An arginine, long, flexible and positively charged, sits on one of the helices of the site explored here. It belongs to a helix-turn-helix domain-containing protein from Pseudomonas aeruginosa, and around it lies a mix of hydrophobic, acidic and basic side chains. The binder is a 124-residue nanobody.

Target sequence: GADPGRPAVARLQALLAERLAEPPDLDEMAEQVGLSKYHLLRAFKKATGLSPRQWSMQLRTRRALGLLRRGLAVGEVAHALGFADQSHLTRYFTSAYGISPGRYQRAVRG

Starting nanobody: QVQLVESGGGLVQAGDSLRLACAASGITLSNYAVGWFRQAPGKEREYIARINRSGSSTYYADSVKGRYTISRDNAKNTAYLQMNSLKPEDTANYYCAAIRFDGGDDGEDDYDYWGQGTQVTVSS

Computed backbone of the complex, before any changes:
């Protein structure tokens, strides 16, 4: 039968994607889906293999690729996606892709 | 540049109280959850308390529950840890840390920024 936590996870993913720059905290997420914080984390991890934080950070770094290709400066990309600063974006981006955002941008634009 | 600066540590007697402060610059702390960690000599760092962005939700480790109170004053860009009924086993270097996205199984590897620490020594 259906996993009763699966619809809640889909709703959380939609919420996280909508609010990448200003993410909901755990209390807000739990309220949105009517689960305890503990059950929410377990259900989300079971369905995605990641915590909501990890999932959101991966989406942000993926979205950064598109913005960099469009020519936004690295600092502008960090701001648009809700990273604390350019260094914060660079740390996560380089961890995900093995190349700095600036170097990636130069490679894809020119 | 982002800085978290802890203050309020020192040498006290068992049974005393101390209030630690974590003053932030370079970020708006109201956008972050704040955690407190401590590390005694030769031991692993212990996650002891957390307060969410609004201050509406807190967490405490069993080792400190009932004795420590975490709070925040977002207007002053500062978080606090009130420590009561201190014991010699509370002796440690205390760190505050900030995490923008409080949406996971938050261990020390998840925190975005860290303070340098403030030493608390509790003598018997």
């Amino acid at each position: 039968g259906a996993d009763p936590g699966r619809p809640a996870v889909a709703r959380l993913q939609a919420l996280l994607a909508e609010r990448l720059a200003e993410p909901p905290d755990l209390d807000e997420m739990a309220e949105q889906v009517g689960l305890s914080k503990y059950h929410l984390l377990r259900a989300f991890k079971k369905a995605t293999g990641l915590s909501p934080r990890q999932w959101s950070m991966q989406l942000r770094t993926r979205r950064a690729l598109g913005l960099l290709r469009r020519g936004l400066a690295v600092g502008e990309v960090a701001h648009a996606l809700g990273f604390a600063d350019q260094s914060h974006l660079t740390r996560y981006f380089t961890s995900a892709y093995g190349i700095s955002p600036g170097r990636y941008q130069r490679a894809v634009r020119g | 540049q982002v800085q978290l600066v802890e203050s309020g540590g020192g040498l006290v007697q068992a049974g005393d109280s101390l209030r630690l402060a974590c003053a932030a610059s370079g970020i708006t702390l109201s956008n972050y959850a704040v955690g407190w960690f401590r590390q005694a000599p030769g031991k692993e760092r212990e996650y002891i308390a957390r307060i969410n962005r609004s201050g509406s939700s807190t967490y405490y480790a069993d080792s400190v529950k009932g004795r420590y109170t975490i709070s925040r004053d977002n207007a002053k860009n500062t978080a606090y840890l009130q420590m009561n009924s201190l014991k010699p086993e509370d002796t440690a270097n205390y760190y505050c840390a900030a995490i923008r996205f409080d949406g996971g199984d938050d261990g020390e590897d998840d925190y975005d920024y860290w303070g340098q620490g403030t030493q608390v020594t509790v003598s018997s």

The structures are computed, and every statement about binding is a prediction drawn from a modeled interface, with nothing measured. Residues are numbered sequentially along each chain, without an antibody numbering scheme. Each candidate makes one change to the reference, the best design so far. At first this is the starting nanobody, which cannot be placed on the target with confidence.

Seemingly, the Asp105Tyr variant's predicted affinity for the target is lower than that of the reference. The change replaces a small acid in CDR3, the third binding loop, with a large aromatic ring. Neither version has a reliable pose, so no contact can explain the loss.

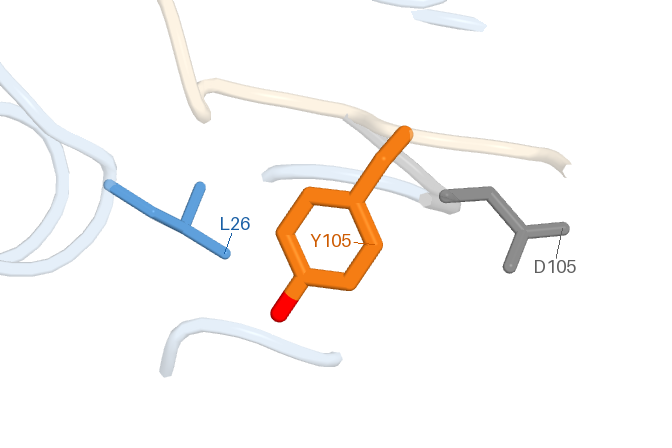
Asp105Tyr near target Leu26, with the old side chain gray, the new one orange and the target's residues blue. These views use one predicted model apiece and draw its polar contacts as dashes; a bond that most other predictions lack is treated as absent in the text.

There is reason to expect that Arg53Lys, in the binder's CDR2, makes binding weaker. Lysine keeps the positive charge but lacks arginine's flat guanidinium group, which can donate hydrogen bonds in several directions. With the pose still uncertain, we cannot tell whether that matters.

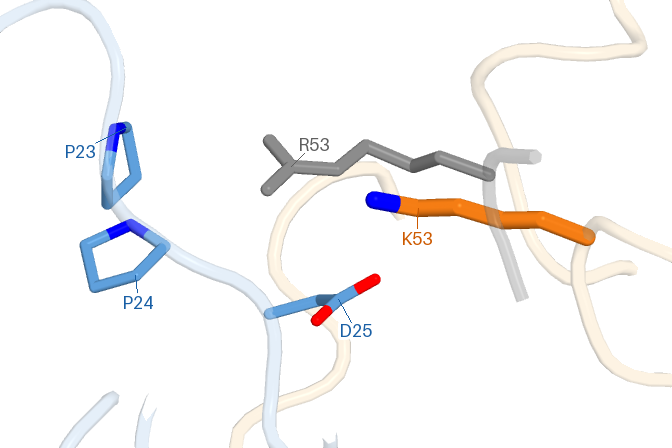
Binder Arg53Lys near target Pro23, Pro24 and Asp25.

Predicted binding under Asp105Thr is roughly preserved. Threonine removes the charge from this CDR3 position while staying small. The nanobody remains without a dependable placement, so the tie says little about what the position needs, and aspartate stays.

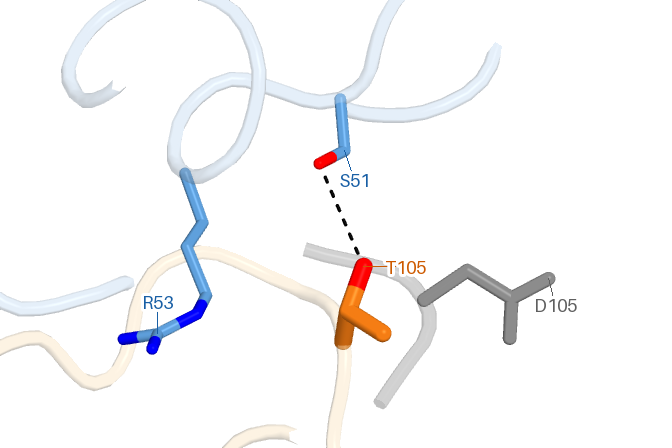
Asp105Thr near target Ser51 and Arg53.

For the binder's Arg53Ser variant, the modeled result is a loss relative to the reference. Serine gives up both the reach and the charge of the CDR2 arginine. Like lysine, it falls short, and again there are no trustworthy contacts to say why.

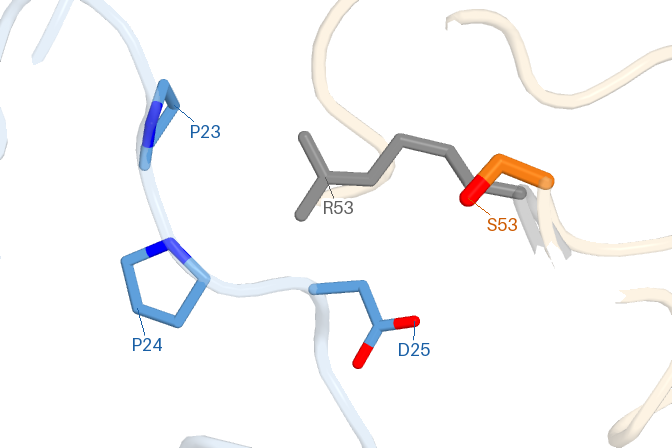
Binder Arg53Ser near target Pro23, Pro24 and Asp25.

The Tyr113Thr variant is predicted to bind the target worse. A ring at the end of CDR3 becomes a short, branched side chain with less surface to offer. The pose is unresolved either way, and the starting nanobody remains the reference.

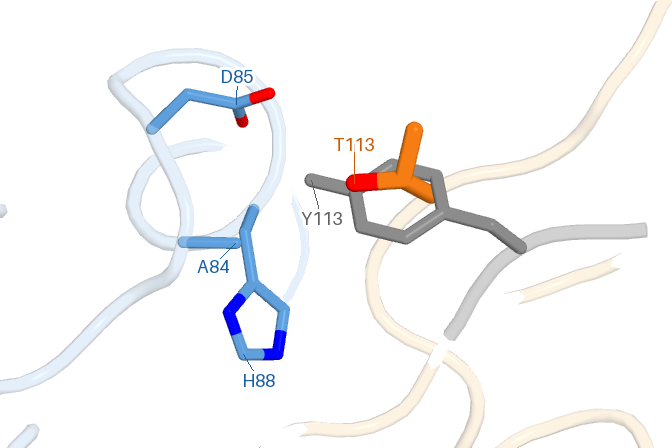
Tyr113Thr near target Ala84, Asp85 and His88.

The computed affinity of Gly103Phe is far higher than that of the reference. A confident pose now appears, with the new CDR3 ring resting against target Leu16, Met29, Pro52, Arg53 and Ser56. Glycine has no side chain to put there, whereas phenylalanine can cover the hydrophobic residues and the nonpolar stem of the arginine. Burying that surface plausibly anchors the loop. This candidate becomes the reference.

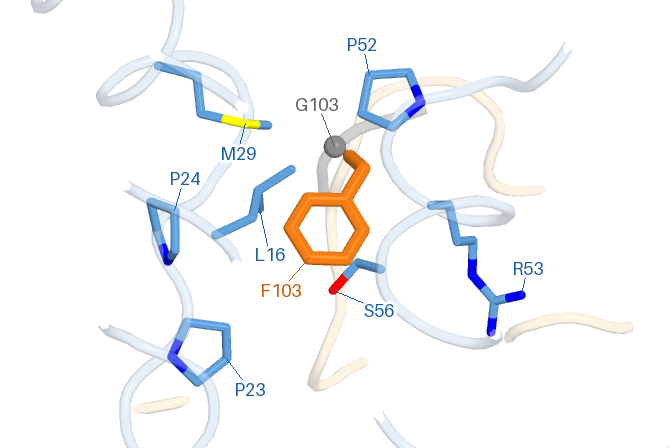
Gly103Phe among target Leu16, Met29, Pro52, Arg53 and Ser56.

Arg100Ser can be expected to make binding much weaker. In the reference, this CDR3 arginine lies against target Pro23 and hydrogen bonds to the backbone of target Ala21 and Gly82, tying together parts of the chain that are distant in sequence. Serine is presumably too short to bridge them, and the model no longer settles on a pose.

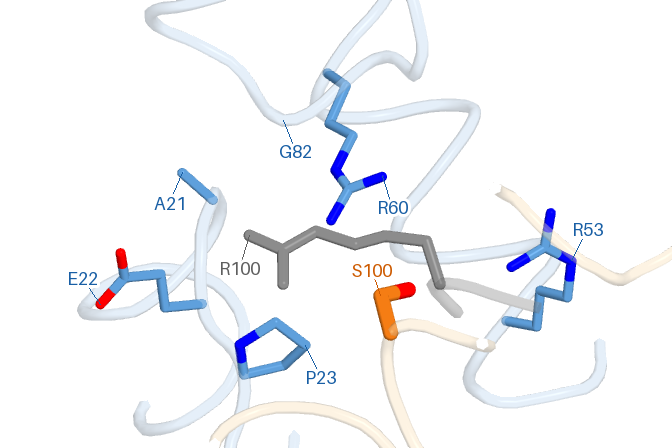
Arg100Ser near target Ala21, Pro23 and Gly82.

Modeled binding under Arg100Glu is severely impaired. Glutamate still touches target Pro23 and forms a salt bridge with target Arg60, but it cannot donate the arginine's hydrogen bonds to the backbone. The rest of CDR3 shifts too: binder Ile99 and Asp112 pick up target Arg53 as Asp110 stops packing against it, Phe101 leaves target Arg60, and Asp102 loses its backbone bond to target Leu26. New salt bridges can evidently accompany a poorer interface.

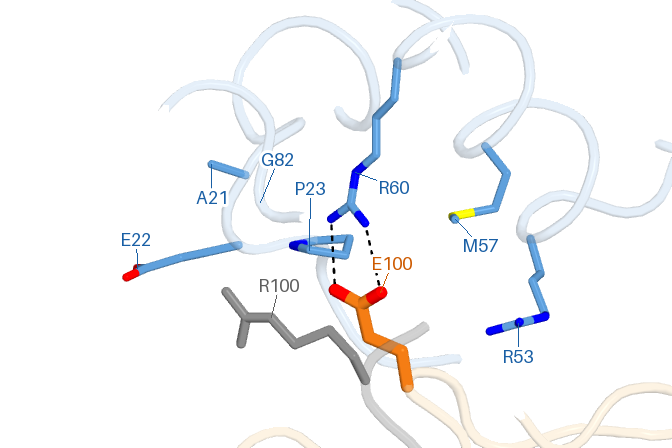
Arg100Glu near target Ala21, Pro23, Arg60 and Gly82.

For Gly104Phe, the prediction is a large loss relative to the reference. This CDR3 glycine only grazes target Leu26 and Leu41, and with a ring in its place the pose becomes unreliable. Although the same substitution helped one position earlier, here the loop may lack room or may need a backbone shape that glycine adopts most easily.

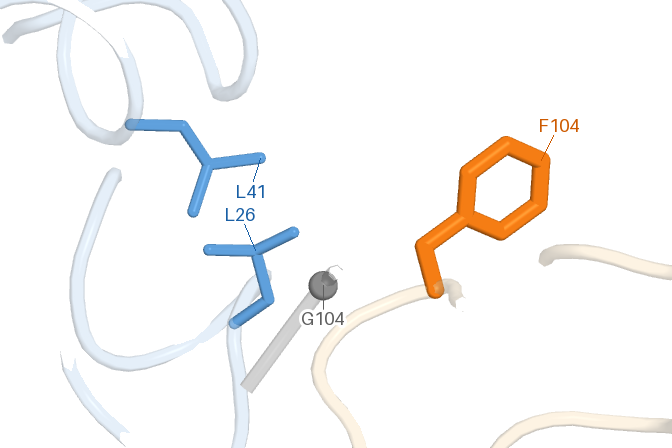
Gly104Phe near target Leu26 and Leu41.

The Asp110Tyr variant is predicted to bind the target better. The CDR3 aspartate both packs against target Arg53 and forms a salt bridge with it, while tyrosine keeps only the packing. Meanwhile, the binder's own Arg53 gains salt bridges with target Asp25 and Glu28, despite approaching the like charge of target Arg19. The gain may come from a broader packing surface, from this reseating of CDR2, or both. The reference now carries Gly103Phe/Asp110Tyr.

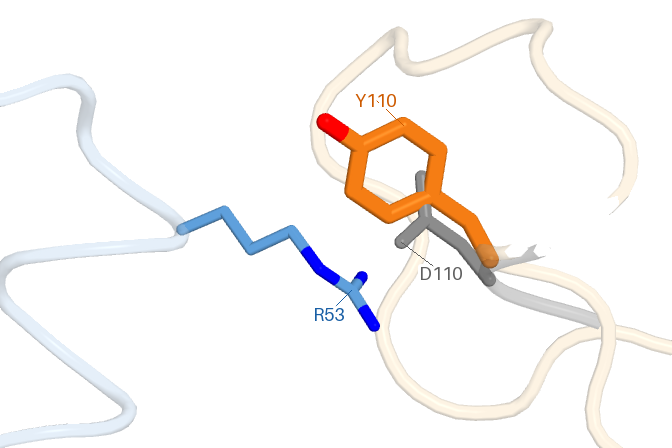
Asp110Tyr beside target Arg53.

Tyr110Ile appears to leave the predicted affinity about the same. Isoleucine lies against target Arg53 just as tyrosine does, with no ring or hydroxyl. This suggests that the position benefits from nonpolar bulk and needs no specifically aromatic interaction. Tyrosine is retained.

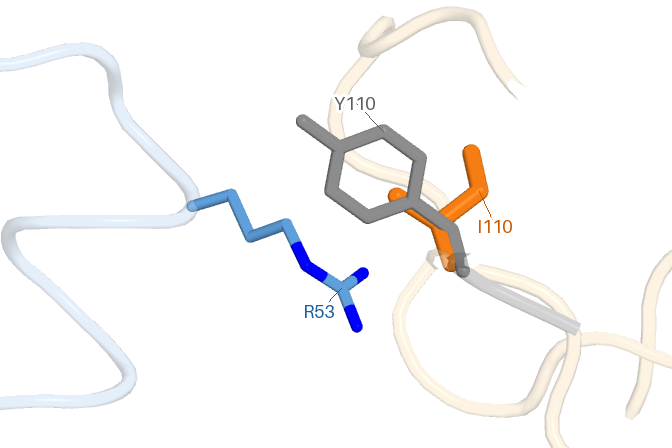
Tyr110Ile beside target Arg53.

There is reason to expect that Ile27Val makes binding neither appreciably stronger nor weaker. The CDR1 isoleucine brushes target Ala84, and the shorter valine has no lasting contact. Binder Phe101 gains packing with target His88, and binder Tyr113 a hydrogen bond to target Asp85, without a net benefit. Position 27 looks peripheral, and isoleucine stays.

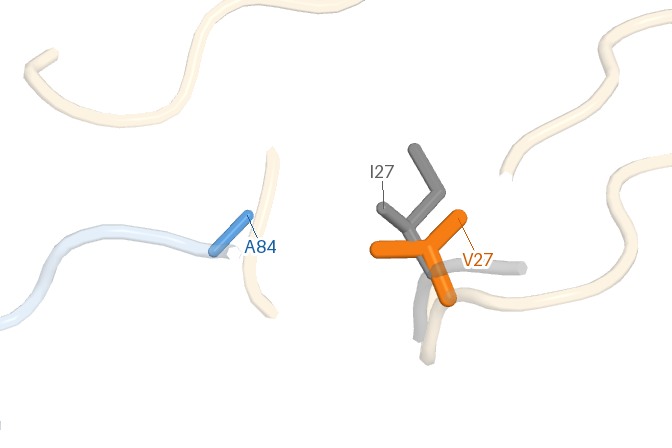
Ile27Val near target Ala84.

Predicted binding under Asp105Ser is impaired. In the current pose, the aspartate forms a salt bridge with target Arg53, whereas serine makes no steady contact with the target. Losing the charge pair is the likely cost. Threonine was tolerated here earlier, but in a design with no settled pose, where that pair may never have formed.

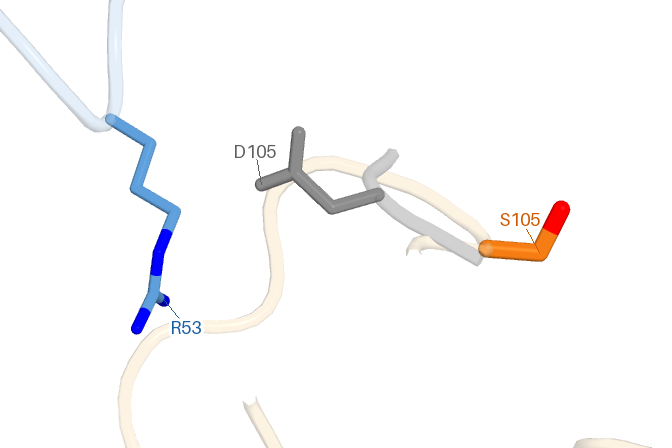
Asp105Ser near target Arg53.

With Gly104Pro, the computed result is a heavy loss relative to the reference. Glycine's light touch on target Leu26 gives way to an uncertain pose. Proline is much smaller than phenylalanine but restricts the backbone tightly. That both fare so poorly suggests glycine is valuable for the turn it permits or the space it leaves.

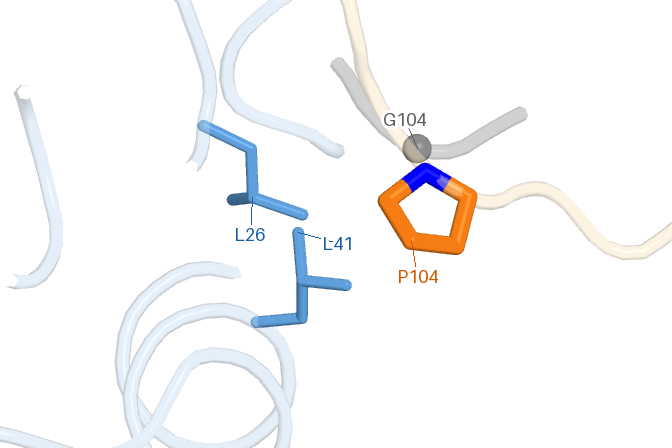
Gly104Pro near target Leu26 and Leu41.

The Tyr32Arg variant is expected to bind the target far worse. The CDR1 tyrosine makes only marginal contact with target Ala84, yet with arginine the nanobody can no longer be placed reliably. So small a contact does not explain the result. The ring may instead support the binder's own loops.

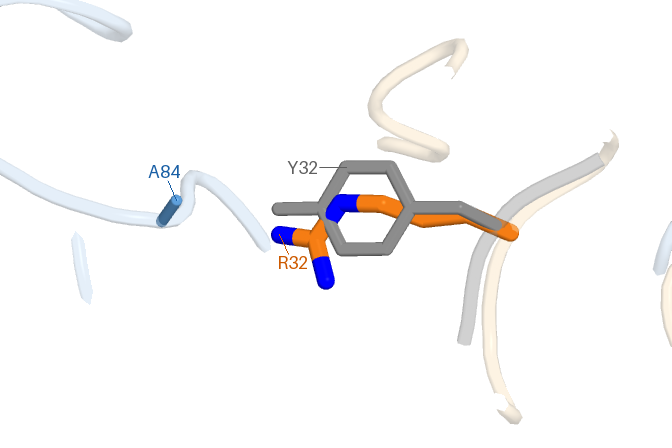
Tyr32Arg near target Ala84, with the variant laid onto the earlier design's pose.

The modeled affinity of Asn52Tyr is far lower than that of the reference. The CDR2 asparagine hydrogen bonds to target Asp27, while tyrosine instead presses against target Asp25, Asp27 and Lys37. Binder Ser54 and Ser56 take up hydrogen bonds to that Asp27, and binder Arg53 exchanges its salt bridge with target Asp25 for a backbone hydrogen bond. A bulky ring probably suits this charged patch poorly, covering groups that need polar partners and displacing the neighboring arginine.

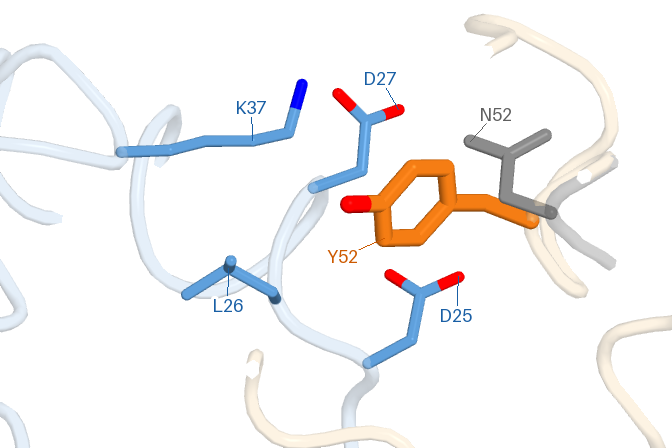
Asn52Tyr near target Asp25, Asp27 and Lys37.

Phe103Val can be expected to make binding much weaker. Valine still meets target Met29, Pro52 and Arg53, but no longer reaches Leu16 or Ser56. Binder Arg53 also loses its salt bridges with target Asp25 and Glu28. Hydrophobic character alone seems insufficient: the side chain apparently must be large enough to fill the patch, which may also help seat CDR2.

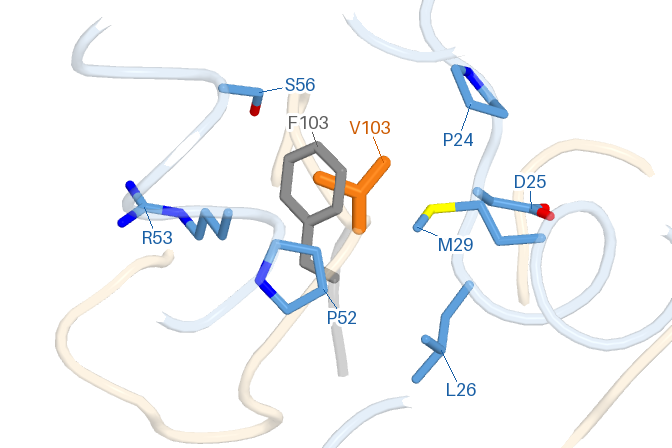
Phe103Val among target Met29, Pro52, Arg53 and Ser56.

Predicted binding under Arg100Gln is greatly impaired. Glutamine keeps the hydrogen bond to the backbone of target Gly82 and the packing against His88, even adding a hydrogen bond to that histidine, but it loses target Ala21 and Pro23. Binder Arg53 comes away from target Asp25, and new contacts from binder Asn52 to that aspartate and Phe103 to target Pro23 do not compensate. Taken with serine and glutamate, this suggests a need for arginine's reach, hydrogen bond donors and perhaps charge.

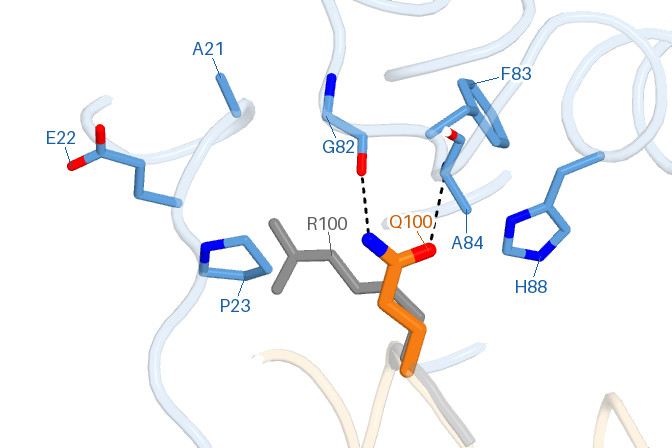
Arg100Gln near target Ala21, Pro23, Gly82 and His88.

For Tyr113Phe, the predicted result is a gain over the reference. Tyrosine rests on target Ala84, and phenylalanine lies against both Ala84 and His88, although binder Phe101 loses contact with target Gly82. Removing the hydroxyl may let the ring settle closer without burying a polar group. The earlier loss with threonine is consistent with a preference for a ring, though it came without a reliable pose. This change is kept.

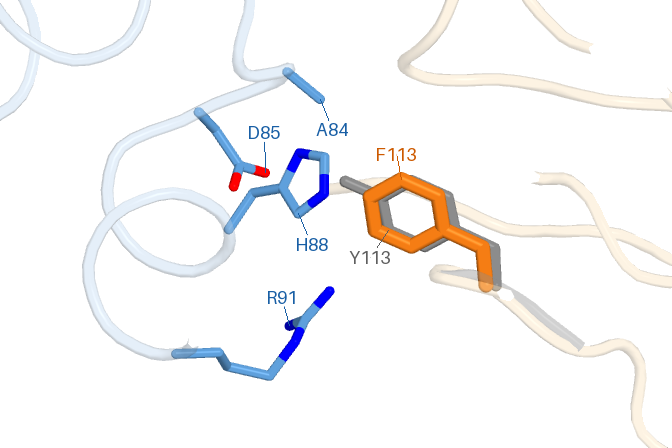
Tyr113Phe near target Ala84, Asp85, His88 and Arg91.

The best design overall is Gly103Phe/Asp110Tyr/Tyr113Phe, which has a confidently modeled interface and is predicted to bind far better than the starting nanobody.

Final nanobody: QVQLVESGGGLVQAGDSLRLACAASGITLSNYAVGWFRQAPGKEREYIARINRSGSSTYYADSVKGRYTISRDNAKNTAYLQMNSLKPEDTANYYCAAIRFDFGDDGEDYYDFWGQGTQVTVSS

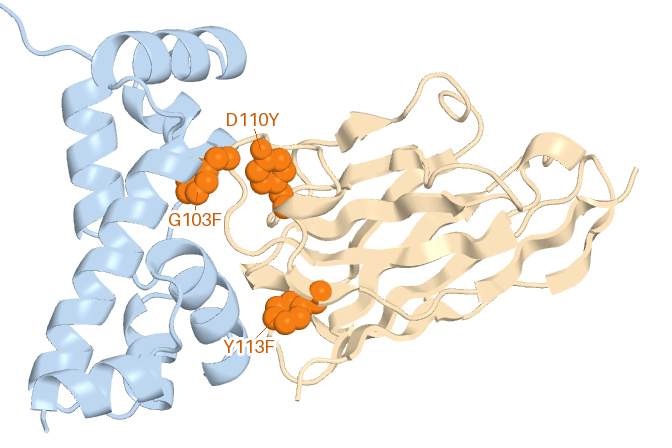
The whole final complex, with the target pale blue, the binder pale orange and the side chains that differ from the start as orange spheres.

Against this target, the predictions favor a CDR3 built around a large hydrophobic side chain and an arginine. Binder position 103 does best with phenylalanine, covering target Leu16, Met29, Pro52 and Arg53, and position 100 with arginine, bridging the backbone of target Ala21 and Gly82. Target Arg53 is well served by an acid at binder position 105 and nonpolar bulk, either tyrosine or isoleucine, at 110. Phenylalanine at 113 suits target Ala84 and His88. Binder Phe101, lying against target Pro23, Met57, Arg60, Phe83 and Tyr92, also contributes contacts, as do Asp102 with the backbone of target Leu26 and Asp112 with target His88, Arg91 and Tyr92, but these positions were never varied.

The target's acidic stretch calls for polar and basic partners in CDR2: a compact hydrogen bond donor at binder position 52 for target Asp27, and arginine at 53 for target Asp25 and Glu28. The predictions disfavor shrinking binder residue 103, replacing Arg100 with a shorter side chain, or putting a ring at 52. They also favor keeping binder Gly104 and Tyr32, which hardly meet the target yet whose tested replacements leave the nanobody without a dependable pose.